Our target is a 2Fe-2S ferredoxin-type domain-containing protein.

Here is its sequence: MPAFPVLVQPSGLRFEADADSTLLAAAQAAGIKLPSSCRNGTCRACMCLMLEGEIAYRIEWPGLSRDEKEEGWILPCVAQARSPLEIQSLQAAPLEPAPPAPPRPLTGARR

And here is the starting minibinder: QLVSSAELQEYWRLFQNESLSRREVIAILMDLMSLMEYYKREIRRVENSPDRDSPESMRELKALKKNYQQVKHFHMGFSPLLMEIIAEELNQ

Structure prediction before any mutation:
Amino acid sequence: MPAFPVLVQPSGLRFEADADSTLLAAAQAAGIKLPSSCRNGTCRACMCLMLEGEIAYRIEWPGLSRDEKEEGWILPCVAQARSPLEIQSLQAAPLEPAPPAPPRPLTGARR
Amino acid sequence: QLVSSAELQEYWRLFQNESLSRREVIAILMDLMSLMEYYKREIRRVENSPDRDSPESMRELKALKKNYQQVKHFHMGFSPLLMEIIAEELNQ
């Protein structure tokens, strides 16, 4: 089966997703971490921006408003590629193990 | 004027910086809001243009909307960061 290329901005990370896989699963299989939590399309933690391309959802009621869908917002945990894609995900990173518990929480370390 | 790849990379670098101050985050948000307003005005200009249906105008509109959404995404990313910094300062 041919797979569709997916370019992740601004990181420049790339992976391939076939039409039967969710973008989240395909990214993980390629060693790329995308944000996720519920993985069922309701919590919106995986939400990212589709800059180019086409998708379909494997569920009938993804947790996005009509306006959000029209603006290009997508849910990779339930979205399946239907063309080559370019997406923007601010938190996308290689799925390598993080260094042991850094002493730098998201709060209190800013200055 | 369209935001460049280099500008997007700089916002991404700033977004990854865990040591930004409140003043720096405010400045970034103000810059992003100014860009969003610029793109909204340009989108409105092209949509109201007599040649809005030409291939060149349609390409310009697509690029403007793409840049608007990219900048809006960064604004959405930085906004909670400001609230986190303020909350930390209040707990001190």

Every structure and binding outcome you'll meet is computed, not measured.

## Design 1: positions 18 and 81

We begin by mutating the binder's glutamate 18 and leucine 81, both to tyrosine. Glu18, in a loop, grazes the target's Arg104 and Leu106, while Leu81, on helix 3, rests against its Arg110. With these mutations, the binder's predicted hold loosens sharply, so the start remains our working design. Tyr18 meets target Ala101, Tyr81 finds no lasting partner, and the binder shifts, breaking the salt bridge from its Lys62 to target Glu52. Either mutation could be responsible.

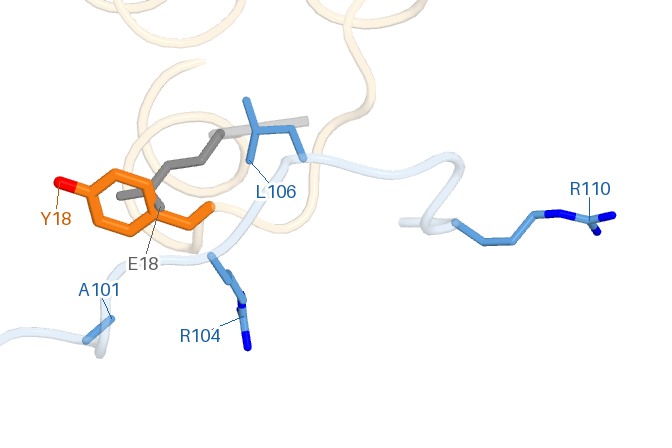
Glutamate 18 to tyrosine, with the old side chain gray, the new one orange, and target Ala101, Arg104, Leu106 and Arg110 blue. Each close-up shows one of several predicted models, with close polar atoms joined by dashes; only those that persist from model to model count as bonds in the text.

## Design 2: position 73

Next comes histidine 73 to threonine, on helix 3. This histidine nestles against target Leu49, Trp73, Gln88 and Leu90, and hydrogen-bonds to Gln88. On this prediction, threonine would make binding far weaker. The binder can no longer be placed reliably, perhaps because threonine cannot reproduce the ring's fit.

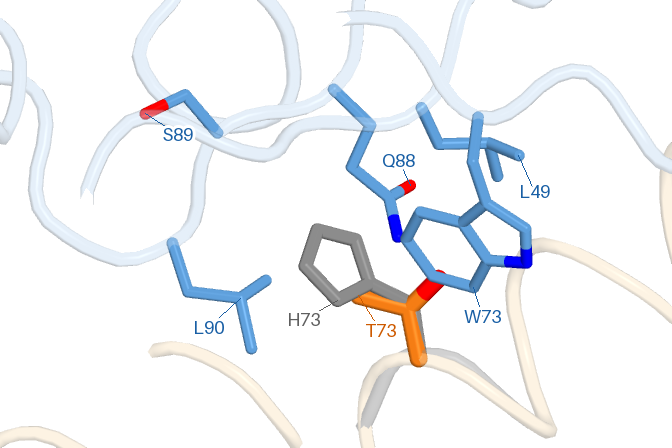
Histidine 73 to threonine, overlaid on the earlier pose, with target Leu49, Trp73, Gln88 and Leu90.

## Design 3: position 73

Now try histidine 73 to tryptophan, a bigger ring for those same neighbors. What this does to predicted binding is reduce it greatly. Again no trustworthy pose emerges, suggesting that aromatic character alone isn't enough.

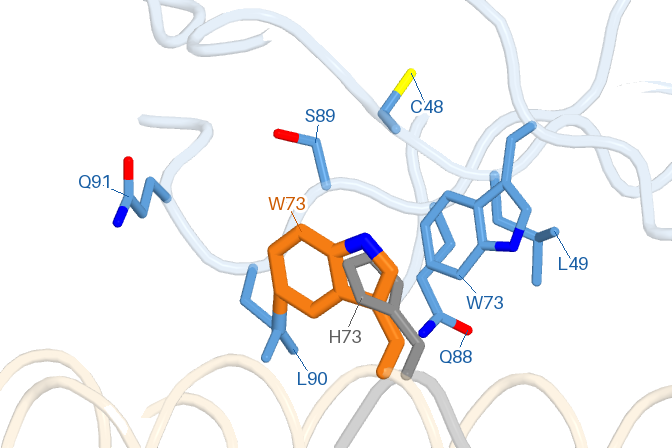
Histidine 73 to tryptophan, with target Leu49, Trp73, Gln88 and Leu90.

## Design 4: positions 15 and 70

We pair phenylalanine 15 to valine with glutamine 70 to threonine. Phe15, on helix 1, lies against target Leu90 and Gln91. Gln70, on helix 3, touches target Leu51 and Gln88, hydrogen-bonding to the latter through both backbone and side chain. Our model estimates greatly diminished binding. The binder's placement becomes uncertain; either shorter side chain might fail to reach its partners.

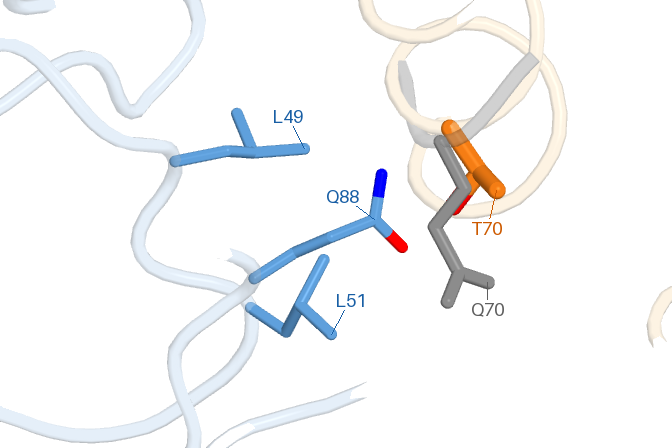
Glutamine 70 to threonine, overlaid on the earlier pose, with target Leu49, Leu51 and Gln88.

## Design 5: position 66

Consider lysine 66 to arginine, on helix 3. The lysine leans on target Leu51 and forms a salt bridge with target Glu86. With arginine, the predicted hold tightens greatly, and this becomes our working design. The partners stay the same, though the pose shifts. Arginine's broad, flat charged group may meet the carboxylate more favorably, but the contacts alone don't explain the gain.

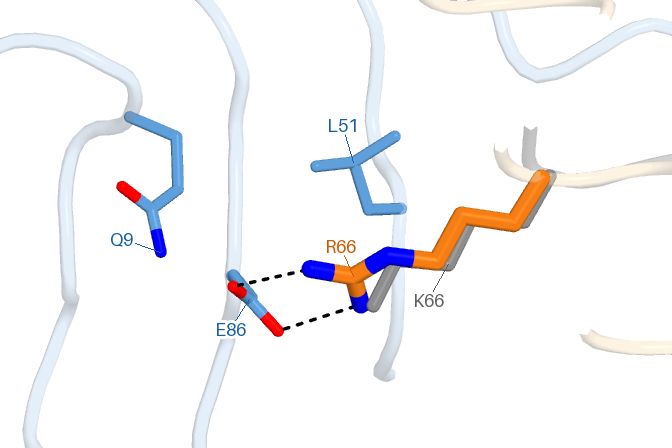
Lysine 66 to arginine, with target Gln9, Leu51 and Glu86.

## Design 6: position 69

One turn along, we mutate glutamine 69 to arginine. The glutamine touches target Leu49. On this prediction, binding would be about the same, so we keep glutamine. Arginine retains Leu49, reaches target Glu71, and hydrogen-bonds to the target backbone at Met50 and Glu71; binder Lys72 also settles against Glu71. The cost of ordering a flexible side chain and shedding its water may cancel those additions.

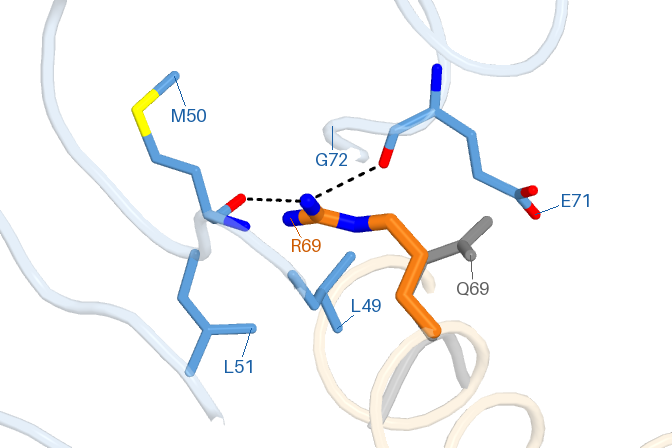
Glutamine 69 to arginine, with target Leu49, Met50 and Glu71.

## Design 7: positions 27 and 74

Here we combine alanine 27 to phenylalanine with phenylalanine 74 to leucine. Ala27, on helix 2, has no regular target partner; Phe74, on helix 3, presses on target Leu90. Relative to the working design, predicted binding falls steeply. Phe27 gains no partner and Leu74 still touches Leu90, but the pose moves. Added bulk at 27 or the missing ring at 74 could alter how the helices sit.

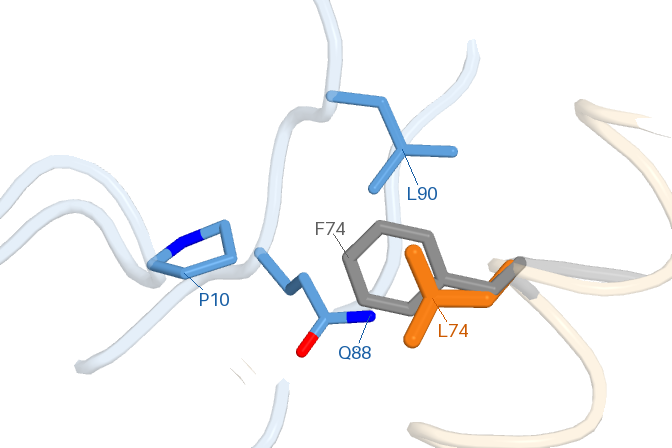
Phenylalanine 74 to leucine, with target Pro10, Gln88 and Leu90.

## Design 8: position 12

On helix 1, we mutate tryptophan 12 to isoleucine. The tryptophan spans target Pro10, Ser11 and Leu90, and hydrogen-bonds to the Leu90 backbone. Our model estimates that this diminishes binding. Isoleucine keeps only Pro10, which binder Leu8 now touches too. The likely cost is losing both the broad ring and its hydrogen-bond donor.

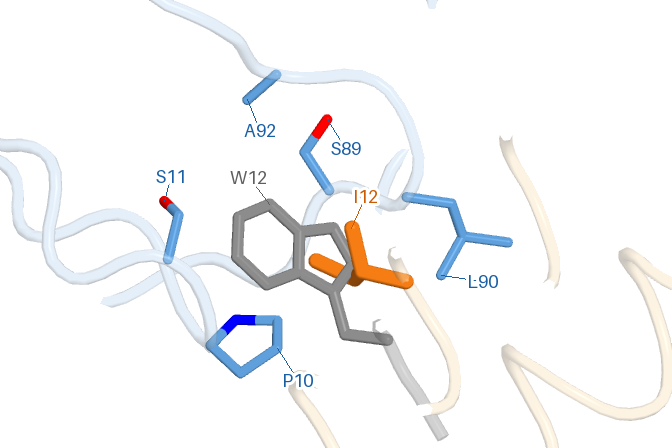
Tryptophan 12 to isoleucine, with target Pro10, Ser11 and Leu90.

## Design 9: positions 15 and 66

Now take phenylalanine 15 to tyrosine with arginine 66 to lysine. On the target, Phe15 currently touches Leu90, and Arg66 engages Leu51 and Glu86. With this pair, the modelled hold loosens considerably. Those contacts all survive. Undoing the earlier arginine gain could account for the drop, so we can't judge tyrosine separately.

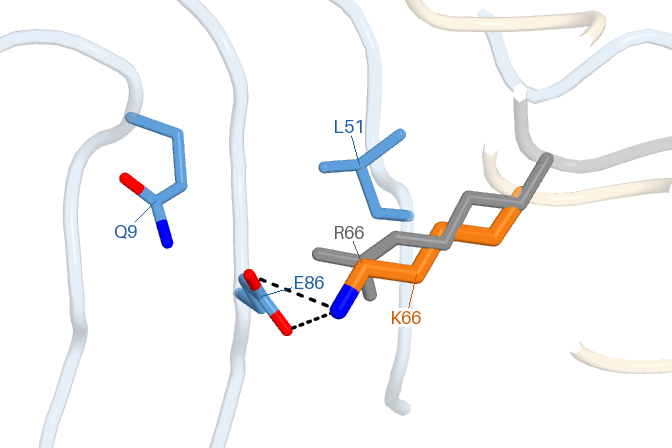
Arginine 66 to lysine, with target Gln9, Leu51 and Glu86.

## Design 10: position 72

What about lysine 72 to arginine? This helix 3 lysine forms a salt bridge with target Glu71. On this prediction, arginine would make binding weaker. The bridge persists, leaving the loss unexplained. Notice that the swap favored at 66 doesn't transfer here.

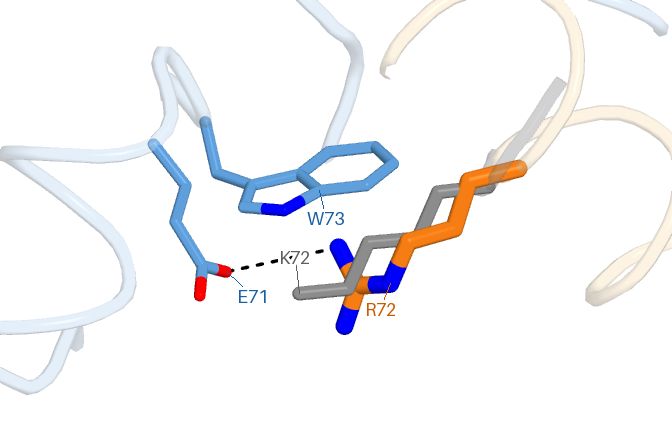
Lysine 72 to arginine, with target Glu71 and Trp73.

## Design 11: positions 70 and 73

Two residues trade places: glutamine 70 to histidine and histidine 73 to glutamine. Both originals hydrogen-bond to target Gln88 and touch nearby leucines. What the exchange does to computed binding is reduce it drastically. No dependable pose remains. Both side chains can still form hydrogen bonds, so their exact shape and placement probably matter.

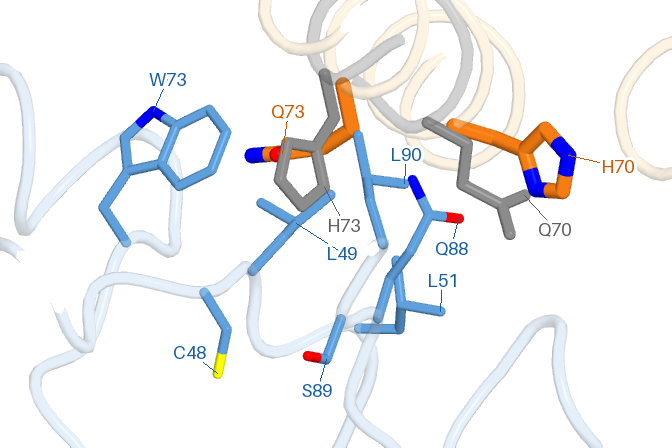
Glutamine 70 to histidine and histidine 73 to glutamine, overlaid on the earlier pose, with target Leu49, Leu51, Trp73, Gln88 and Leu90.

## Design 12: positions 18 and 69

We combine glutamate 18 to proline with glutamine 69 to methionine. Glu18 now has no lasting target contact, and Gln69 touches only target Leu49. Our model estimates that the pair boosts binding, and both mutations join Arg66 in the working design. Pro18 stays off the interface, while Met69 spreads across target Leu49, Glu71 and Trp73. Its flexible, nonpolar chain plausibly suits that largely hydrophobic patch, though proline might also help by stiffening the loop.

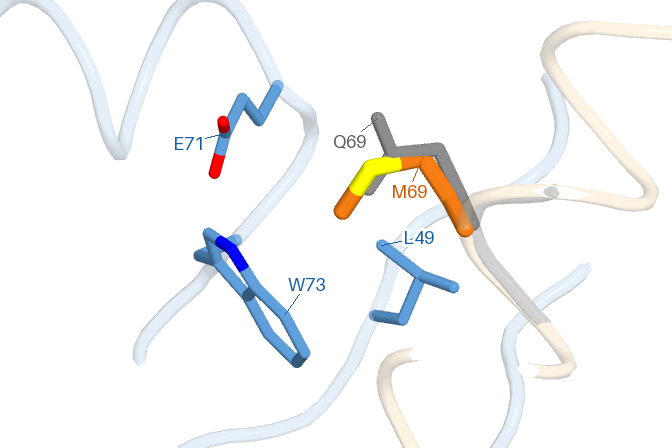
Glutamine 69 to methionine, with target Leu49, Glu71 and Trp73.

## Design 13: position 27

Back on helix 2, we mutate alanine 27 to methionine. The alanine has no consistent target partner. With methionine, the predicted hold is essentially unchanged, so alanine stays. Methionine doesn't engage the target either, which may be why.

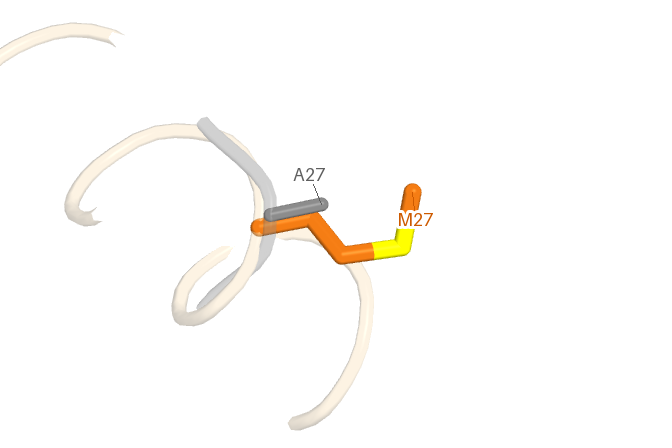
Alanine 27 to methionine, with no target residue near enough to draw.

## Design 14: position 73

Next is histidine 73 to arginine, replacing the ring that sits among target Leu49, Trp73, Gln88 and Leu90. On this prediction, binding would be far weaker. The model cannot settle on a placement. As with threonine and tryptophan, the replacement probably lacks histidine's particular combination of size and hydrogen-bond geometry.

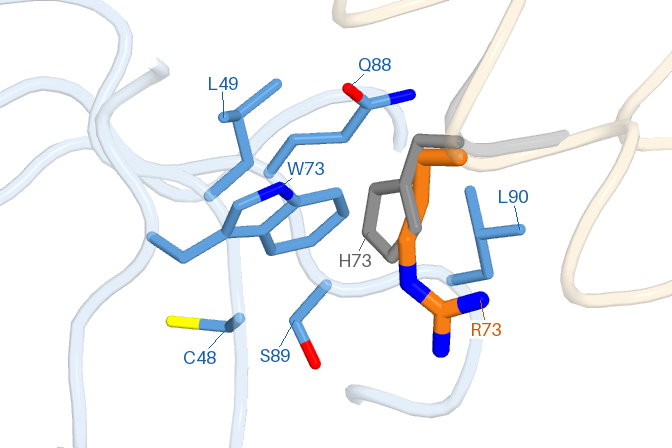
Histidine 73 to arginine, with target Leu49, Trp73, Gln88 and Leu90.

## Design 15: position 69

Keeping Pro18, we mutate methionine 69 to glutamine. The methionine covers target Leu49, Glu71 and Trp73. What this does to predicted binding is reduce it. Glutamine reaches only Leu49. This isolates a contribution from methionine, probably through its wider packing.

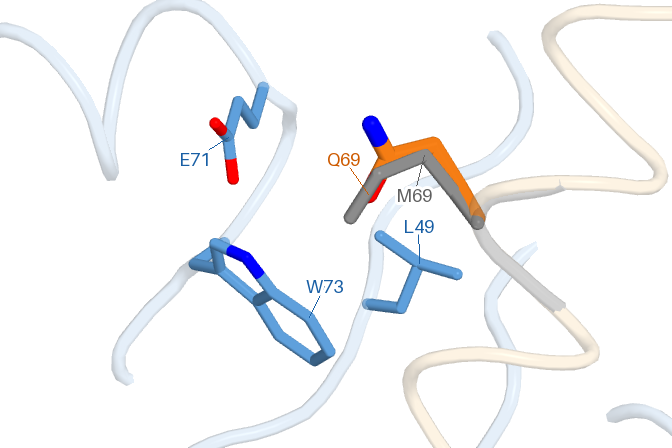
Methionine 69 to glutamine, with target Leu49, Glu71 and Trp73.

## Design 16: position 34

We turn to serine 34 to alanine, at a helix 2 position without sustained target contact. Our model estimates essentially no change in binding, and we keep serine. Alanine also stays clear of the target, so the hydroxyl seems dispensable.

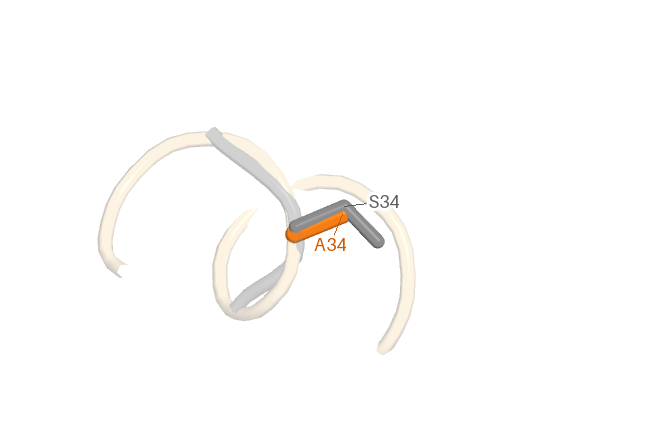
Serine 34 to alanine, with no target residue near enough to draw.

## Design 17: positions 15 and 66

Here phenylalanine 15 to leucine accompanies arginine 66 to lysine. Their target partners are Leu90 for the phenylalanine, and Leu51 and Glu86 for the arginine. With both mutations, the predicted hold loosens dramatically. Leu15 loses Leu90, while Lys66 keeps Leu51 but moves its salt bridge to target Glu52.

Elsewhere, binder Trp12 loses its hydrogen bond, Gln70 its packing against target Gln88, and Lys72 its salt bridge, although binder Gln9 gains a hydrogen bond to target Gln9. The disturbance seems to spread, and we can't apportion it between the mutations.

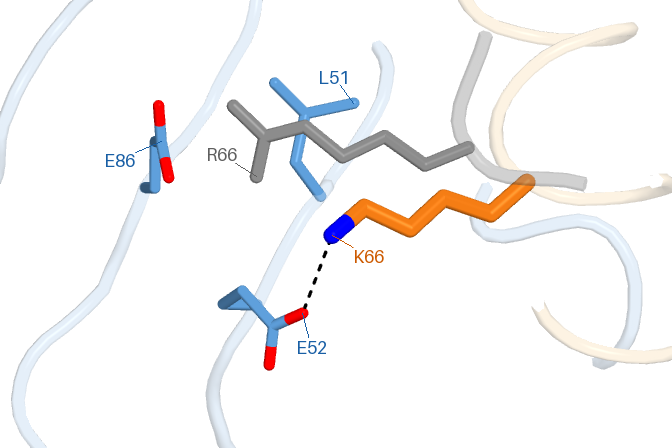
Arginine 66 to lysine, with target Leu51, Glu52 and Glu86.

## Design 18: positions 66 and 74

We pair arginine 66 to isoleucine with phenylalanine 74 to leucine. Arg66 engages target Leu51 and Glu86, and Phe74 meets target Leu90. On this prediction, binding would be much weaker. Ile66 has no salt bridge and only brushes Leu51. Leu74 keeps Leu90, but the binder shifts and its His73 loses target Leu49. The missing charge is a plausible cause, though Leu74 may contribute.

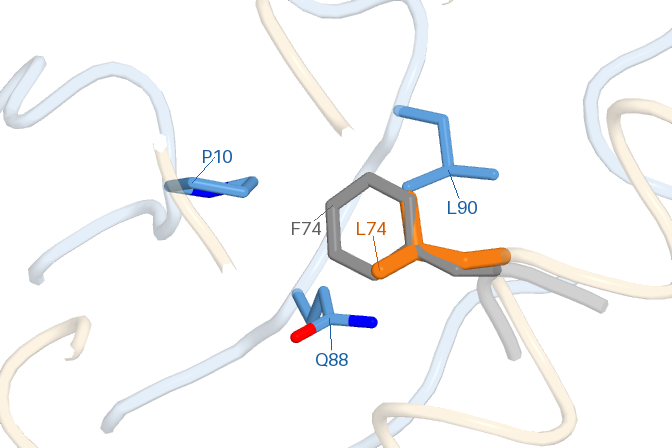
Phenylalanine 74 to leucine, with target Pro10, Gln88 and Leu90.

## What the predictions favor

Our best is design 12, carrying glutamate 18 to proline, lysine 66 to arginine and glutamine 69 to methionine. It is predicted to bind far better than the start, with a confidently modelled interface.

Here is its sequence: QLVSSAELQEYWRLFQNPSLSRREVIAILMDLMSLMEYYKREIRRVENSPDRDSPESMRELKALKRNYMQVKHFHMGFSPLLMEIIAEELNQ

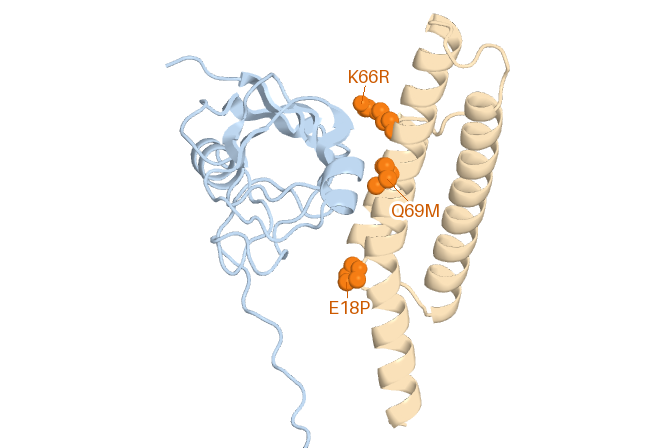
The whole final complex, with the target pale blue, the binder pale orange, and side chains that differ from the start as orange spheres.

So what does this target want? The predictions favor a helix laid across its Leu49, Leu51, Trp73 and Leu90, with polar groups placed to meet its Gln88. On the binder, that means histidine at 73 and glutamine at 70, supported by nonpolar Met69, Phe74 and Met76. Around them, the binder's Lys62, Arg66 and Lys72 pair with target Glu52, Glu86 and Glu71, respectively, with arginine preferred at 66 and lysine at 72.

From helix 1, the predictions favor tryptophan at 12, which both packs and hydrogen-bonds, alongside Phe15 on target Leu90 and binder Gln9 on target Pro10. The case for Phe15, Gln70 and Phe74 is less direct, since they change only in paired mutations.

The predictions argue against replacing His73, trimming the interface's aromatic rings, or giving up Arg66, and the helix 2 mutations offer no gain. Above all, they favor side chains that fit their own patch of the target: matching charge or adding contacts is not enough.